# Antibody Fv variants against Arabidopsis early nodulin-like protein 7

The target was the phytocyanin domain of early nodulin-like protein 7 from Arabidopsis thaliana.

Target (residues cited without a prefix): RDFKVGDEFGWRVPLQNDSAVYSHWASSNRFHIGDSLSFVYDKDSVMEVDKWGFYHCNGSDPITAFDNGNSTFDLDRPGLFYFISGSNQHCTSGQRLIVEVMH

Starting Fv (heavy chain H:, light chain L:, each numbered sequentially): VH: QVQLVQSGAEVKKPGASVKVSCKASGYTFTDYNLNWMRQAPGQGLEWMGWILRGTGMTKYADKFQGRVTFTLDTSISTAYMELSRLRSDDTAVYYCARNYGYKMFSAYWGQGTLVTVSS VL: DVVMTQSPLSLPVTLGQPASISCRSSQSFVGDEGLSRLHWYLQKPGQSPQLLIYKLSNRFSGVPDRFSGSGSGTDFTLKISRVEAEDVGVYYCMQNLKSPLTFGQGTKLEIK

Predicted starting complex, target first:
């Protein structure tokens, strides 16, 4: 199944009154190997990072990096995947996502 | 076939700038990110930074921060590296390299551009 | 910076014999994701570097199966099961775990 990250809100800086939008979005979905994530955004980026990079909003050492405005990420293993905006300000404002993929 | 063809060798004086071009073919230029590396004569490889092809977001190695600029011209599938305030220890072969998919390690390298800095 | 230290720096090998190149890092590569940040390149005489092994153990397209990579923690190994004349060149390990991306010093493989 393909999941649009953030549904109609898309991938962007969260609203001030909804800074947890991506954690809420992730918690209302279940992810399995073979699913994919679609990030839709304008003039921004999405980076797969390790745990440390996620909690420190570090876009300097991405595992995977997109900035093409419409990015599809295949969930090809179980466990945790960490995503941030490559903009430190966007990430620290809540534009980041953890996805847990089931076995 | 994936090809990265770089501009020709250059001789520069200390204090000058150099701009190396890297023209890509054999793939969709906007689908892959680039690294830049250099190799001083008889020495190993040194990473200079990466550039994302969509927005042109960059990361430069700290030692080059403030002296190096990466740019793209997507209309002609060409990347550029400009290094300013050259000094003799900048003498090296400079490489552009296309990354493996959206990962941040390089898969295909240009032929290299020798830049010689001498007074 | 993460320092990558290779040994040996010079490796003369008899044709048809195995070869092994060691790469040690100053920082540990933790877990499968950390280990996926270690890669190997070959620079043949007069050529640009070419990707040989990526993400610890995956052979790049066109790389013969006599090449293999392995390791964990801080210790990594590239093995060639039977050296051929075309394998001559300088081998580099490289990490993209932490910026700046760094290469080992290189191991020059020669036929004796």
């Amino acid at each position: 199944r393909d999941f649009k990250v953030g549904d109609e809100f898309g991938w962007r800086v969260p609203l001030q009154n909804d800074s947890a939008v991506y954690s809420h979005w992730a918690s209302s979905n279940r992810f399995h190997i073979g699913d994919s994530l679609s990030f839709v955004y304008d003039k921004d980026s999405v980076m797969e990072v390790d745990k440390w990079g996620f909690y420190h909003c570090n876009g300097s050492d991405p595992i995977t990096a997109f900035d093409n405005g419409n990015s599809t990420f295949d969930l090809d293993r179980p466990g945790l995947f960490y995503f941030i905006s490559g903009s430190n300000q966007h990430c620290t404002s809540g534009q980041r996502l953890i996805v847990e993929v089931m076995h | 076939q994936v090809q990265l063809v770089q501009s020709g060798a250059e001789v520069k004086k200390p204090g000058a700038s150099v701009k190396v071009s890297c023209k890509a073919s054999g793939y969709t230029f906007t689908d892959y990110n680039l690294n830049w590396m250099r190799q001083a004569p008889g020495q190993g490889l040194e990473w200079m930074g990466w550039i994302l092809r969509g927005t042109g977001m960059t990361k430069y190695a700290d030692k080059f921060q403030g002296r190096v600029t990466f740019t793209l011209d997507t209309s002609i599938s060409t990347a550029y590296m400009e290094l300013s305030r050259l000094r003799s220890d900048d003498t090296a072969v400079y490489y552009c390299a296309r990354n493996y998919g959206y990962k941040m390690f390089s898969a295909y390298w240009g032929q290299g551009t020798l830049v010689t800095v001498s007074s | 910076d993460v320092v990558m230290t290779q040994s040996p720096l010079s490796l003369p090998v008899t044709l048809g014999q195995p070869a092994s190149i060691s790469c040690r890092s100053s920082q540990s590569f933790v877990g499968d994701e950390g280990l996926s940040r270690l890669h190997w390149y070959l620079q043949k005489p007069g050529q640009s570097p070419q990707l040989l092994i990526y993400k610890l153990s995956n052979r790049f397209s066109g790389v013969p199966d006599r090449f293999s990579g392995s390791g964990s923690g801080t210790d990594f190994t590239l093995k060639i099961s039977r050296v051929e004349a075309e394998d001559v060149g300088v081998y580099y390990c490289m990490q993209n775990l932490k910026s700046p991306l760094t290469f080992g010093q290189g191991t020059k493989l020669e036929i004796k």

All structures and outcomes here were predicted by computation, and none came from measurement.

## Variant 1: H:p.Thr55Ile + H:p.Lys103Gln

H:Thr55 in CDR-H2 hydrogen-bonded to target Asp67, and H:Lys103 in CDR-H3 to Thr64. Replacing both improved predicted binding, and this variant became the current lead.

H:Ile55 lay against Lys43 and Asp67 and gained a backbone-to-backbone hydrogen bond with Asp67, which also picked up bonds from the neighboring loop backbone. H:Gln103 only grazed Ile63 and Thr64. A closer fit around Asp67 may have helped, though neither replacement was tested alone.

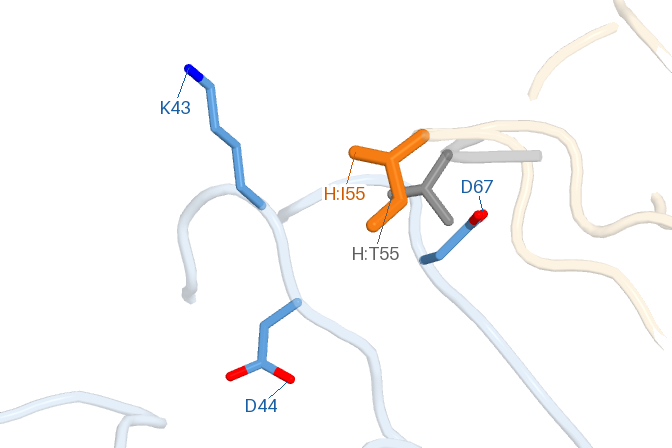
H:p.Thr55Ile near Lys43, Asp44 and Asp67, with the old side chain gray, the new one orange and target residues blue. Dashes in these pictures mark polar contacts in a single prediction; the discussion ignores those that don't recur across predictions.

## Variant 2: H:p.Lys59Leu + H:p.Met104Val

H:Lys59 brushed Ser60, while H:Met104 rested on Pro62 and Ala65. The variant was predicted to bind far worse than the current lead. It could not be placed reliably on the target, so the cause stayed unclear, although valine may have lacked methionine's reach.

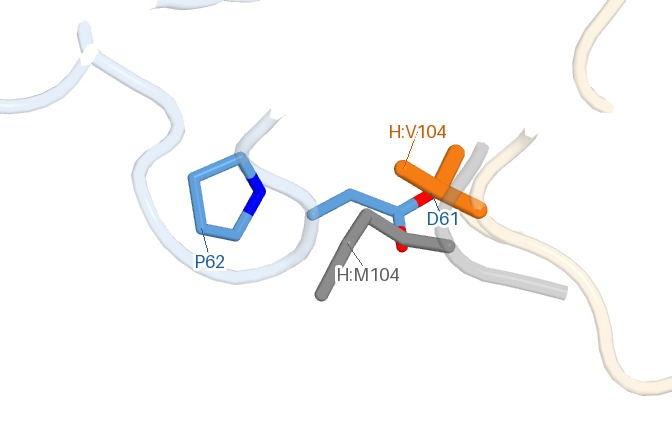
H:p.Met104Val near Asp61 and Pro62, with the old binder overlaid on the new pose.

## Variant 3: H:p.Leu52Arg + H:p.Gly56Lys

H:Leu52 contacted Ala65 and Asp67, and the H:Gly56 backbone bonded to Asp67. Predicted binding was greatly reduced. No trustworthy pose emerged; the long cationic side chains may have crowded the loop despite the nearby negative charge.

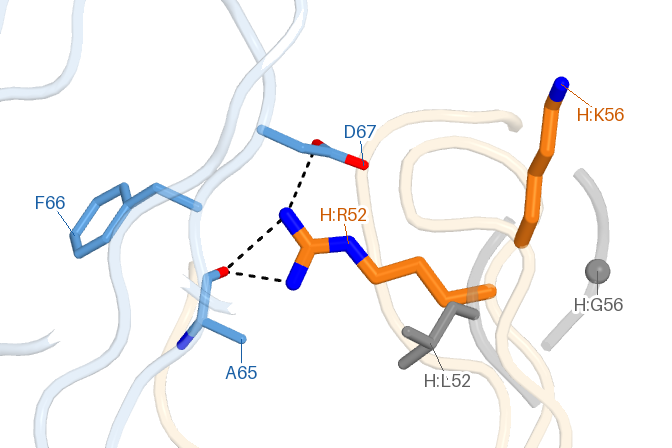
H:p.Leu52Arg + H:p.Gly56Lys near Ala65, Phe66 and Asp67, with the old binder overlaid on the new pose.

## Variant 4: H:p.Gly56Arg

H:Gly56, with its backbone bond to Asp67, was replaced alone. Predicted binding was reduced. H:Arg56 kept that bond and H:Arg53 regained a salt bridge to Asp67, but H:Ile55 lost its backbone pairing. Glycine probably allowed a turn that larger residues strained.

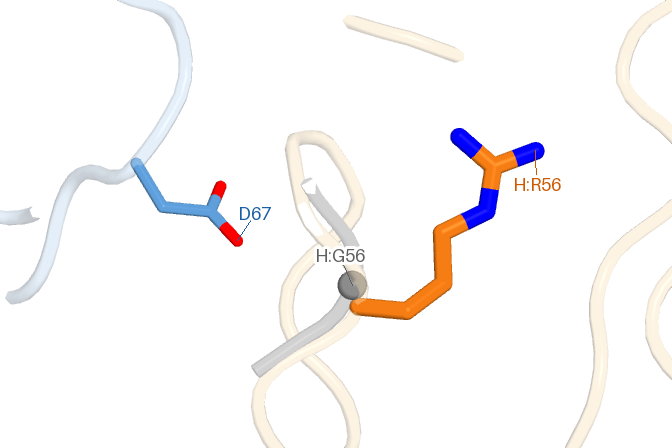
H:p.Gly56Arg beside Asp67.

## Variant 5: H:p.Met57Arg + H:p.Met104Phe

H:Met57 touched Ser45 and bonded to Asp67 through its backbone; H:Met104 covered Pro62 and Ala65. This pair was predicted to bind much worse.

H:Arg57 reached Met47 and Gly86, and H:Phe104 spread from Pro62 to Ala65, but H:Asn33 lost its hydrogen bond to the Ala65 backbone. The added bulk may have displaced more useful contacts than it made.

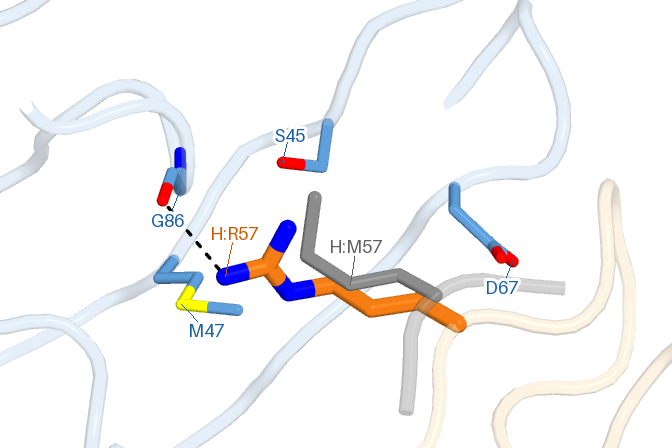
H:p.Met57Arg among Ser45, Met47, Asp67 and Gly86.

## Variant 6: H:p.Arg53Tyr

In the current lead, H:Arg53 engaged Asp67 only through its backbone. Tyrosine slightly improved predicted binding and was carried forward. H:Tyr53 leaned on Asn68 and hydrogen-bonded to it, suggesting that a polar aromatic suited this neutral amide.

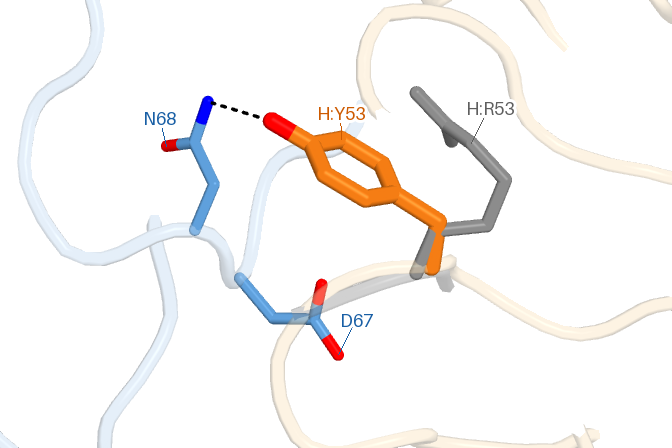
H:p.Arg53Tyr beside Asp67 and Asn68.

## Variant 7: L:p.Leu101Tyr

L:Leu101 in CDR-L3 had no persistent contact with the target. Predicted binding was essentially unchanged, and leucine stayed. L:Tyr101 skimmed Ser60, Asp61 and Pro62, apparently too lightly to matter.

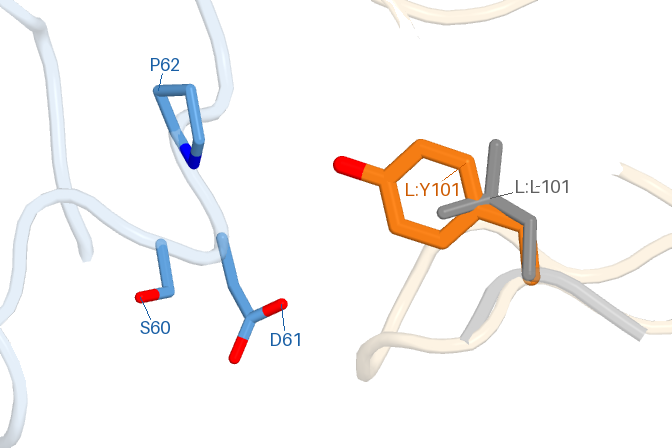
L:p.Leu101Tyr near Ser60, Asp61 and Pro62.

## Variant 8: H:p.Tyr53Arg + H:p.Met57Leu

H:Tyr53 engaged Asn68, and the H:Met57 side chain touched Ser45. Together, the replacements reduced predicted binding. H:Arg53 now contacted Ala65, Phe66 and Asp67, and H:Leu57 lay against Asp67. These contacts seemingly did not compensate for leaving Asn68 and Ser45.

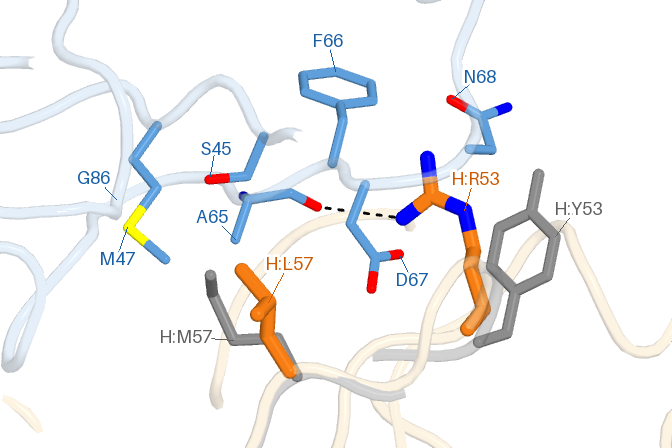
H:p.Tyr53Arg + H:p.Met57Leu near Ser45, Ala65, Phe66, Asp67 and Asn68.

## Variant 9: H:p.Gly56Arg + L:p.Arg37Lys

H:Gly56 bonded to Asp67, while L:Arg37 in CDR-L1 bonded to the Asp61 backbone and touched Ile63. The reduction in predicted binding was large.

L:Lys37 retained Ile63 but lost the hydrogen bond, and H:Ile55 again lost its backbone pairing. H:p.Gly56Arg alone had cost less in an earlier lead, so the shorter lysine probably added a penalty despite keeping the charge.

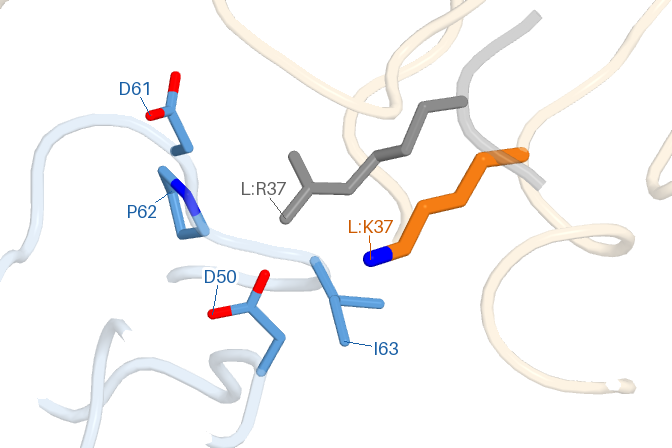
L:p.Arg37Lys near Asp50, Asp61, Pro62 and Ile63.

## Variant 10: H:p.Met57Leu

H:Met57, in contact with Ser45 and Asp67, was changed on its own. The variant was predicted to bind slightly worse. H:Leu57 kept the backbone bond but shifted its packing from Ser45 to Asp67, perhaps a poor partner for a purely hydrocarbon side chain. The larger loss in variant 8 again favored tyrosine at H:53.

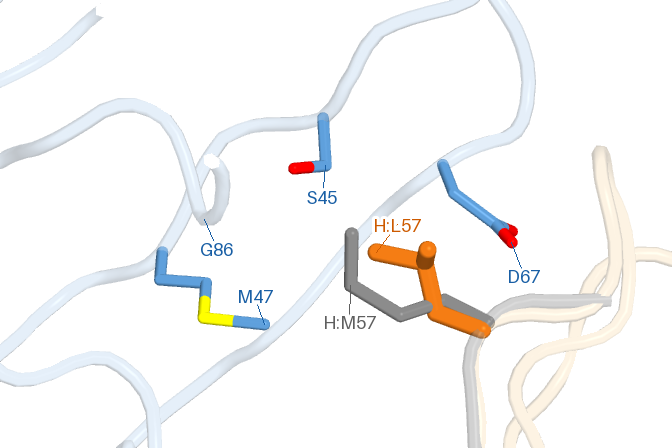
H:p.Met57Leu among Ser45, Met47, Asp67 and Gly86.

## Variant 11: H:p.Trp50Gln + H:p.Gly56Asn

H:Trp50 sat against Pro62, and H:Gly56 bonded to Asp67. Predicted binding was sharply reduced, and the modelled complex was too uncertain to interpret. Aromatic rings pack well on proline, so losing the indole, the flexible glycine or both could have been responsible.

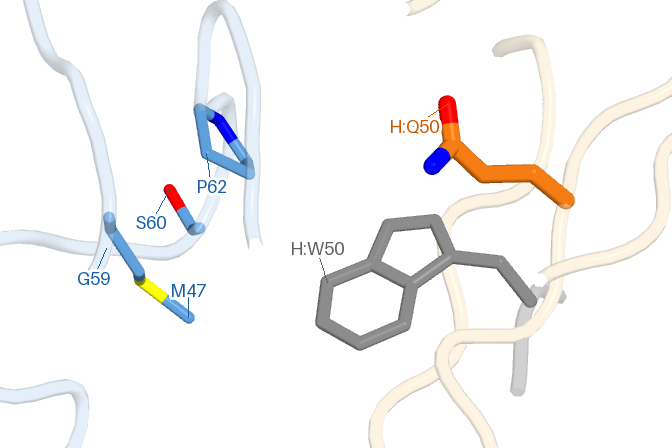
H:p.Trp50Gln near Met47, Gly59, Ser60 and Pro62.

## Variant 12: H:p.Asn33Leu

H:Asn33 in CDR-H1 hydrogen-bonded to the Ala65 backbone. With leucine, the Fv was predicted to bind far worse.

H:Leu33, similar in size but nonpolar, found no lasting contact. H:Trp50 left Pro62, and the backbone pairings of H:Ile55 with Asp67 and H:Tyr102 with Ala65 disappeared. The small amide probably held this target strand in register.

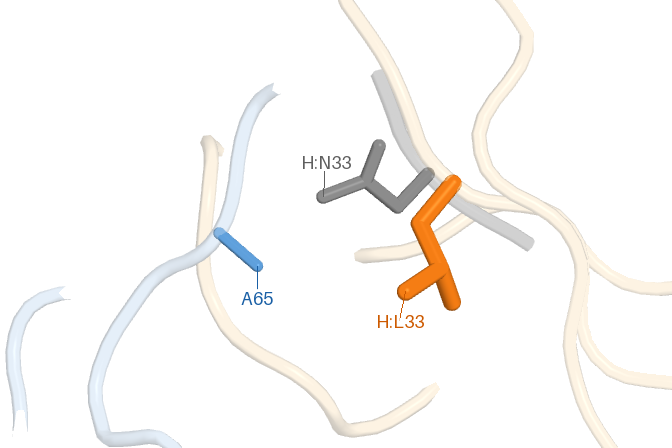
H:p.Asn33Leu beside Ala65.

## Variant 13: H:p.Gly54Tyr + H:p.Met57Thr

H:Gly54 and H:Met57 bonded to Asp67 through their backbones, and the methionine also touched Ser45. Predicted binding was greatly reduced.

H:Tyr54 covered Asp67 and Asn68, and H:Thr57 added a side-chain bond to Asp67. However, H:Ile55 lost its Lys43 contact and its backbone pairing, suggesting that one or both replacements shifted the loop.

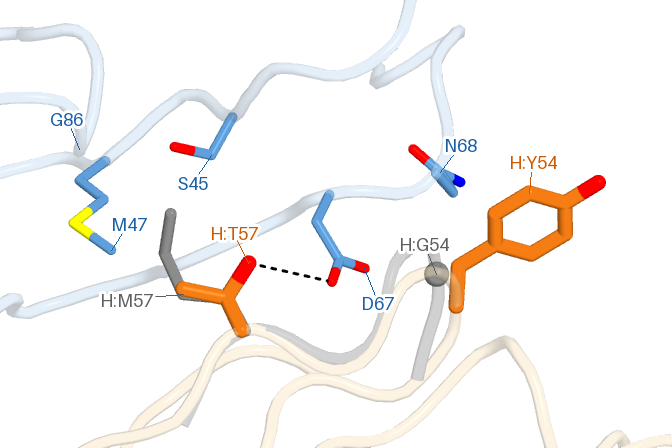
H:p.Gly54Tyr + H:p.Met57Thr near Ser45, Met47, Asp67 and Asn68.

## Variant 14: H:p.Leu52Ile

H:Leu52 rested on Ala65 and Asp67. Exchanging it for its isomer gave a variant predicted to bind much worse. H:Ile52 kept those contacts and added Phe66, but H:Trp50 left Pro62 and H:Ile55 lost its backbone pairing. Branching closer to the main chain may have distorted CDR-H2.

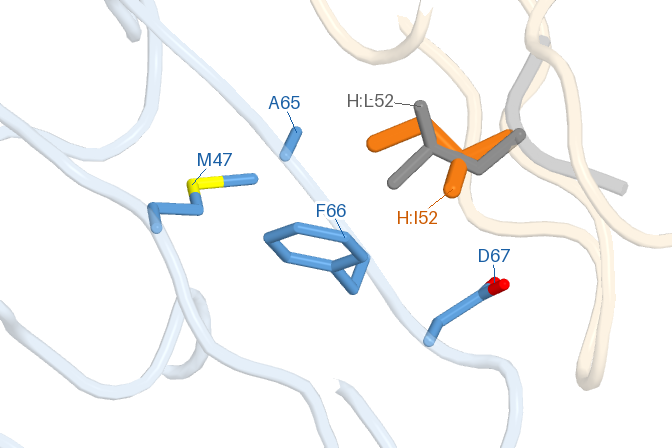
H:p.Leu52Ile near Met47, Ala65, Phe66 and Asp67.

## Variant 15: H:p.Ile55Tyr + H:p.Met57His

H:Ile55 contacted Lys43 and Asp67, and H:Met57 contacted Ser45 and Asp67. Predicted binding improved slightly, making this the current lead.

H:Tyr55 kept the backbone bonds to Asp67, extended its packing to Tyr41, Asp42 and Gly69, and hydrogen-bonded to Asp42 and the Lys43 backbone. H:His57 left Ser45, touched Asp44 and added a side-chain bond to Asp67. Polar rings plausibly suited these acidic loops, though their separate contributions were unresolved.

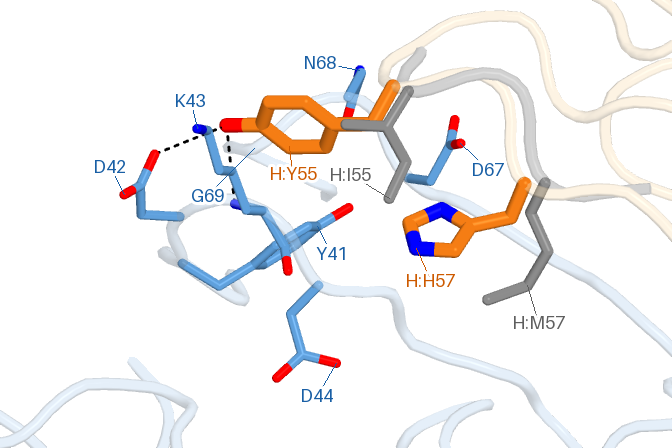
H:p.Ile55Tyr + H:p.Met57His near Tyr41 to Asp44 and Asp67 to Gly69.

## Variant 16: H:p.Tyr55Ile + H:p.Gln103Lys

H:Tyr55 bridged the Asp42 and Asp67 loops, while H:Gln103 lightly touched Ile63 and Thr64. Reverting both reduced predicted binding.

H:Ile55 reached only Lys43 and Asp67, without the backbone pairing. H:Lys103 formed a salt bridge with Glu48 and a hydrogen bond to Thr64, but L:Glu33 came close to the like-charged Glu48. Either the lost tyrosine contacts or this repulsion could have outweighed the gains.

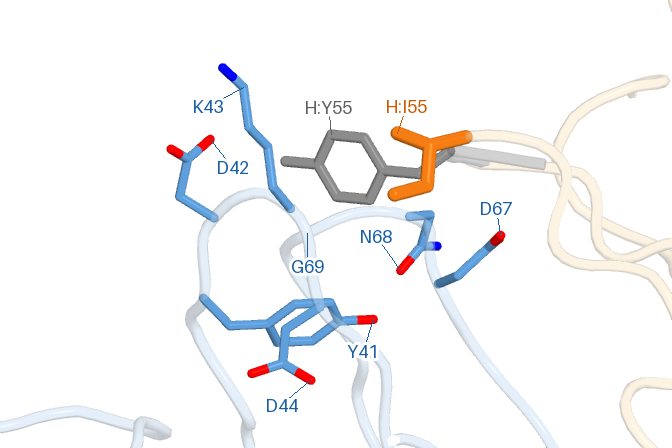
H:p.Tyr55Ile near Tyr41 to Asp44 and Asp67 to Gly69.

## The final lead

Variant 15 was the best design, carrying H:p.Arg53Tyr + H:p.Thr55Tyr + H:p.Met57His + H:p.Lys103Gln. It was predicted to bind far better than the starting Fv, with a confidently modelled interface.

Final sequence: VH: QVQLVQSGAEVKKPGASVKVSCKASGYTFTDYNLNWMRQAPGQGLEWMGWILYGYGHTKYADKFQGRVTFTLDTSISTAYMELSRLRSDDTAVYYCARNYGYQMFSAYWGQGTLVTVSS VL: DVVMTQSPLSLPVTLGQPASISCRSSQSFVGDEGLSRLHWYLQKPGQSPQLLIYKLSNRFSGVPDRFSGSGSGTDFTLKISRVEAEDVGVYYCMQNLKSPLTFGQGTKLEIK

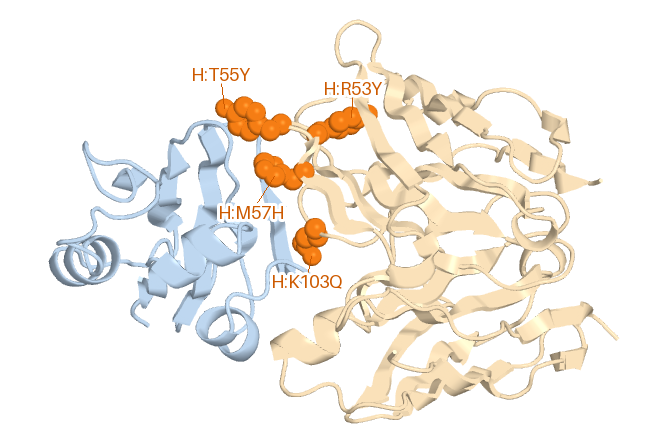
The whole final complex, with the target pale blue, the binder pale orange and side chains differing from the start as orange spheres.

## What the predictions favored

The predictions favored a CDR-H2 loop whose backbone, from H:54 to H:57, cradled target Asp67. Glycine at H:56 and leucine at H:52 appeared to preserve that fit, as possibly did glycine at H:54. Polar rings were preferred at H:55 and H:57, judged as a pair. Tyrosine at H:53 gave a small benefit, although its Asn68 contact was not evident in the final model.

Along Ser60 to Phe66, the favored design kept a small amide at H:33 and the H:Tyr102 backbone bonded to Ala65. H:Trp50 and H:Met104 gave Pro62 nonpolar cover, while L:Arg37 and L:Ser99 hydrogen-bonded to Asp61. Support for H:Trp50, H:Met104, L:Arg37 and neutral H:Gln103 came only from paired replacements, and H:Tyr102 and L:Ser99 were never varied.

The predictions disfavored larger residues at the loop glycines, beta-branching at H:52 and a nonpolar side chain at H:33. Extra contacts did not rescue any variant that lost the backbone pairing of H:55 with Asp67 or the bond from H:33 to Ala65.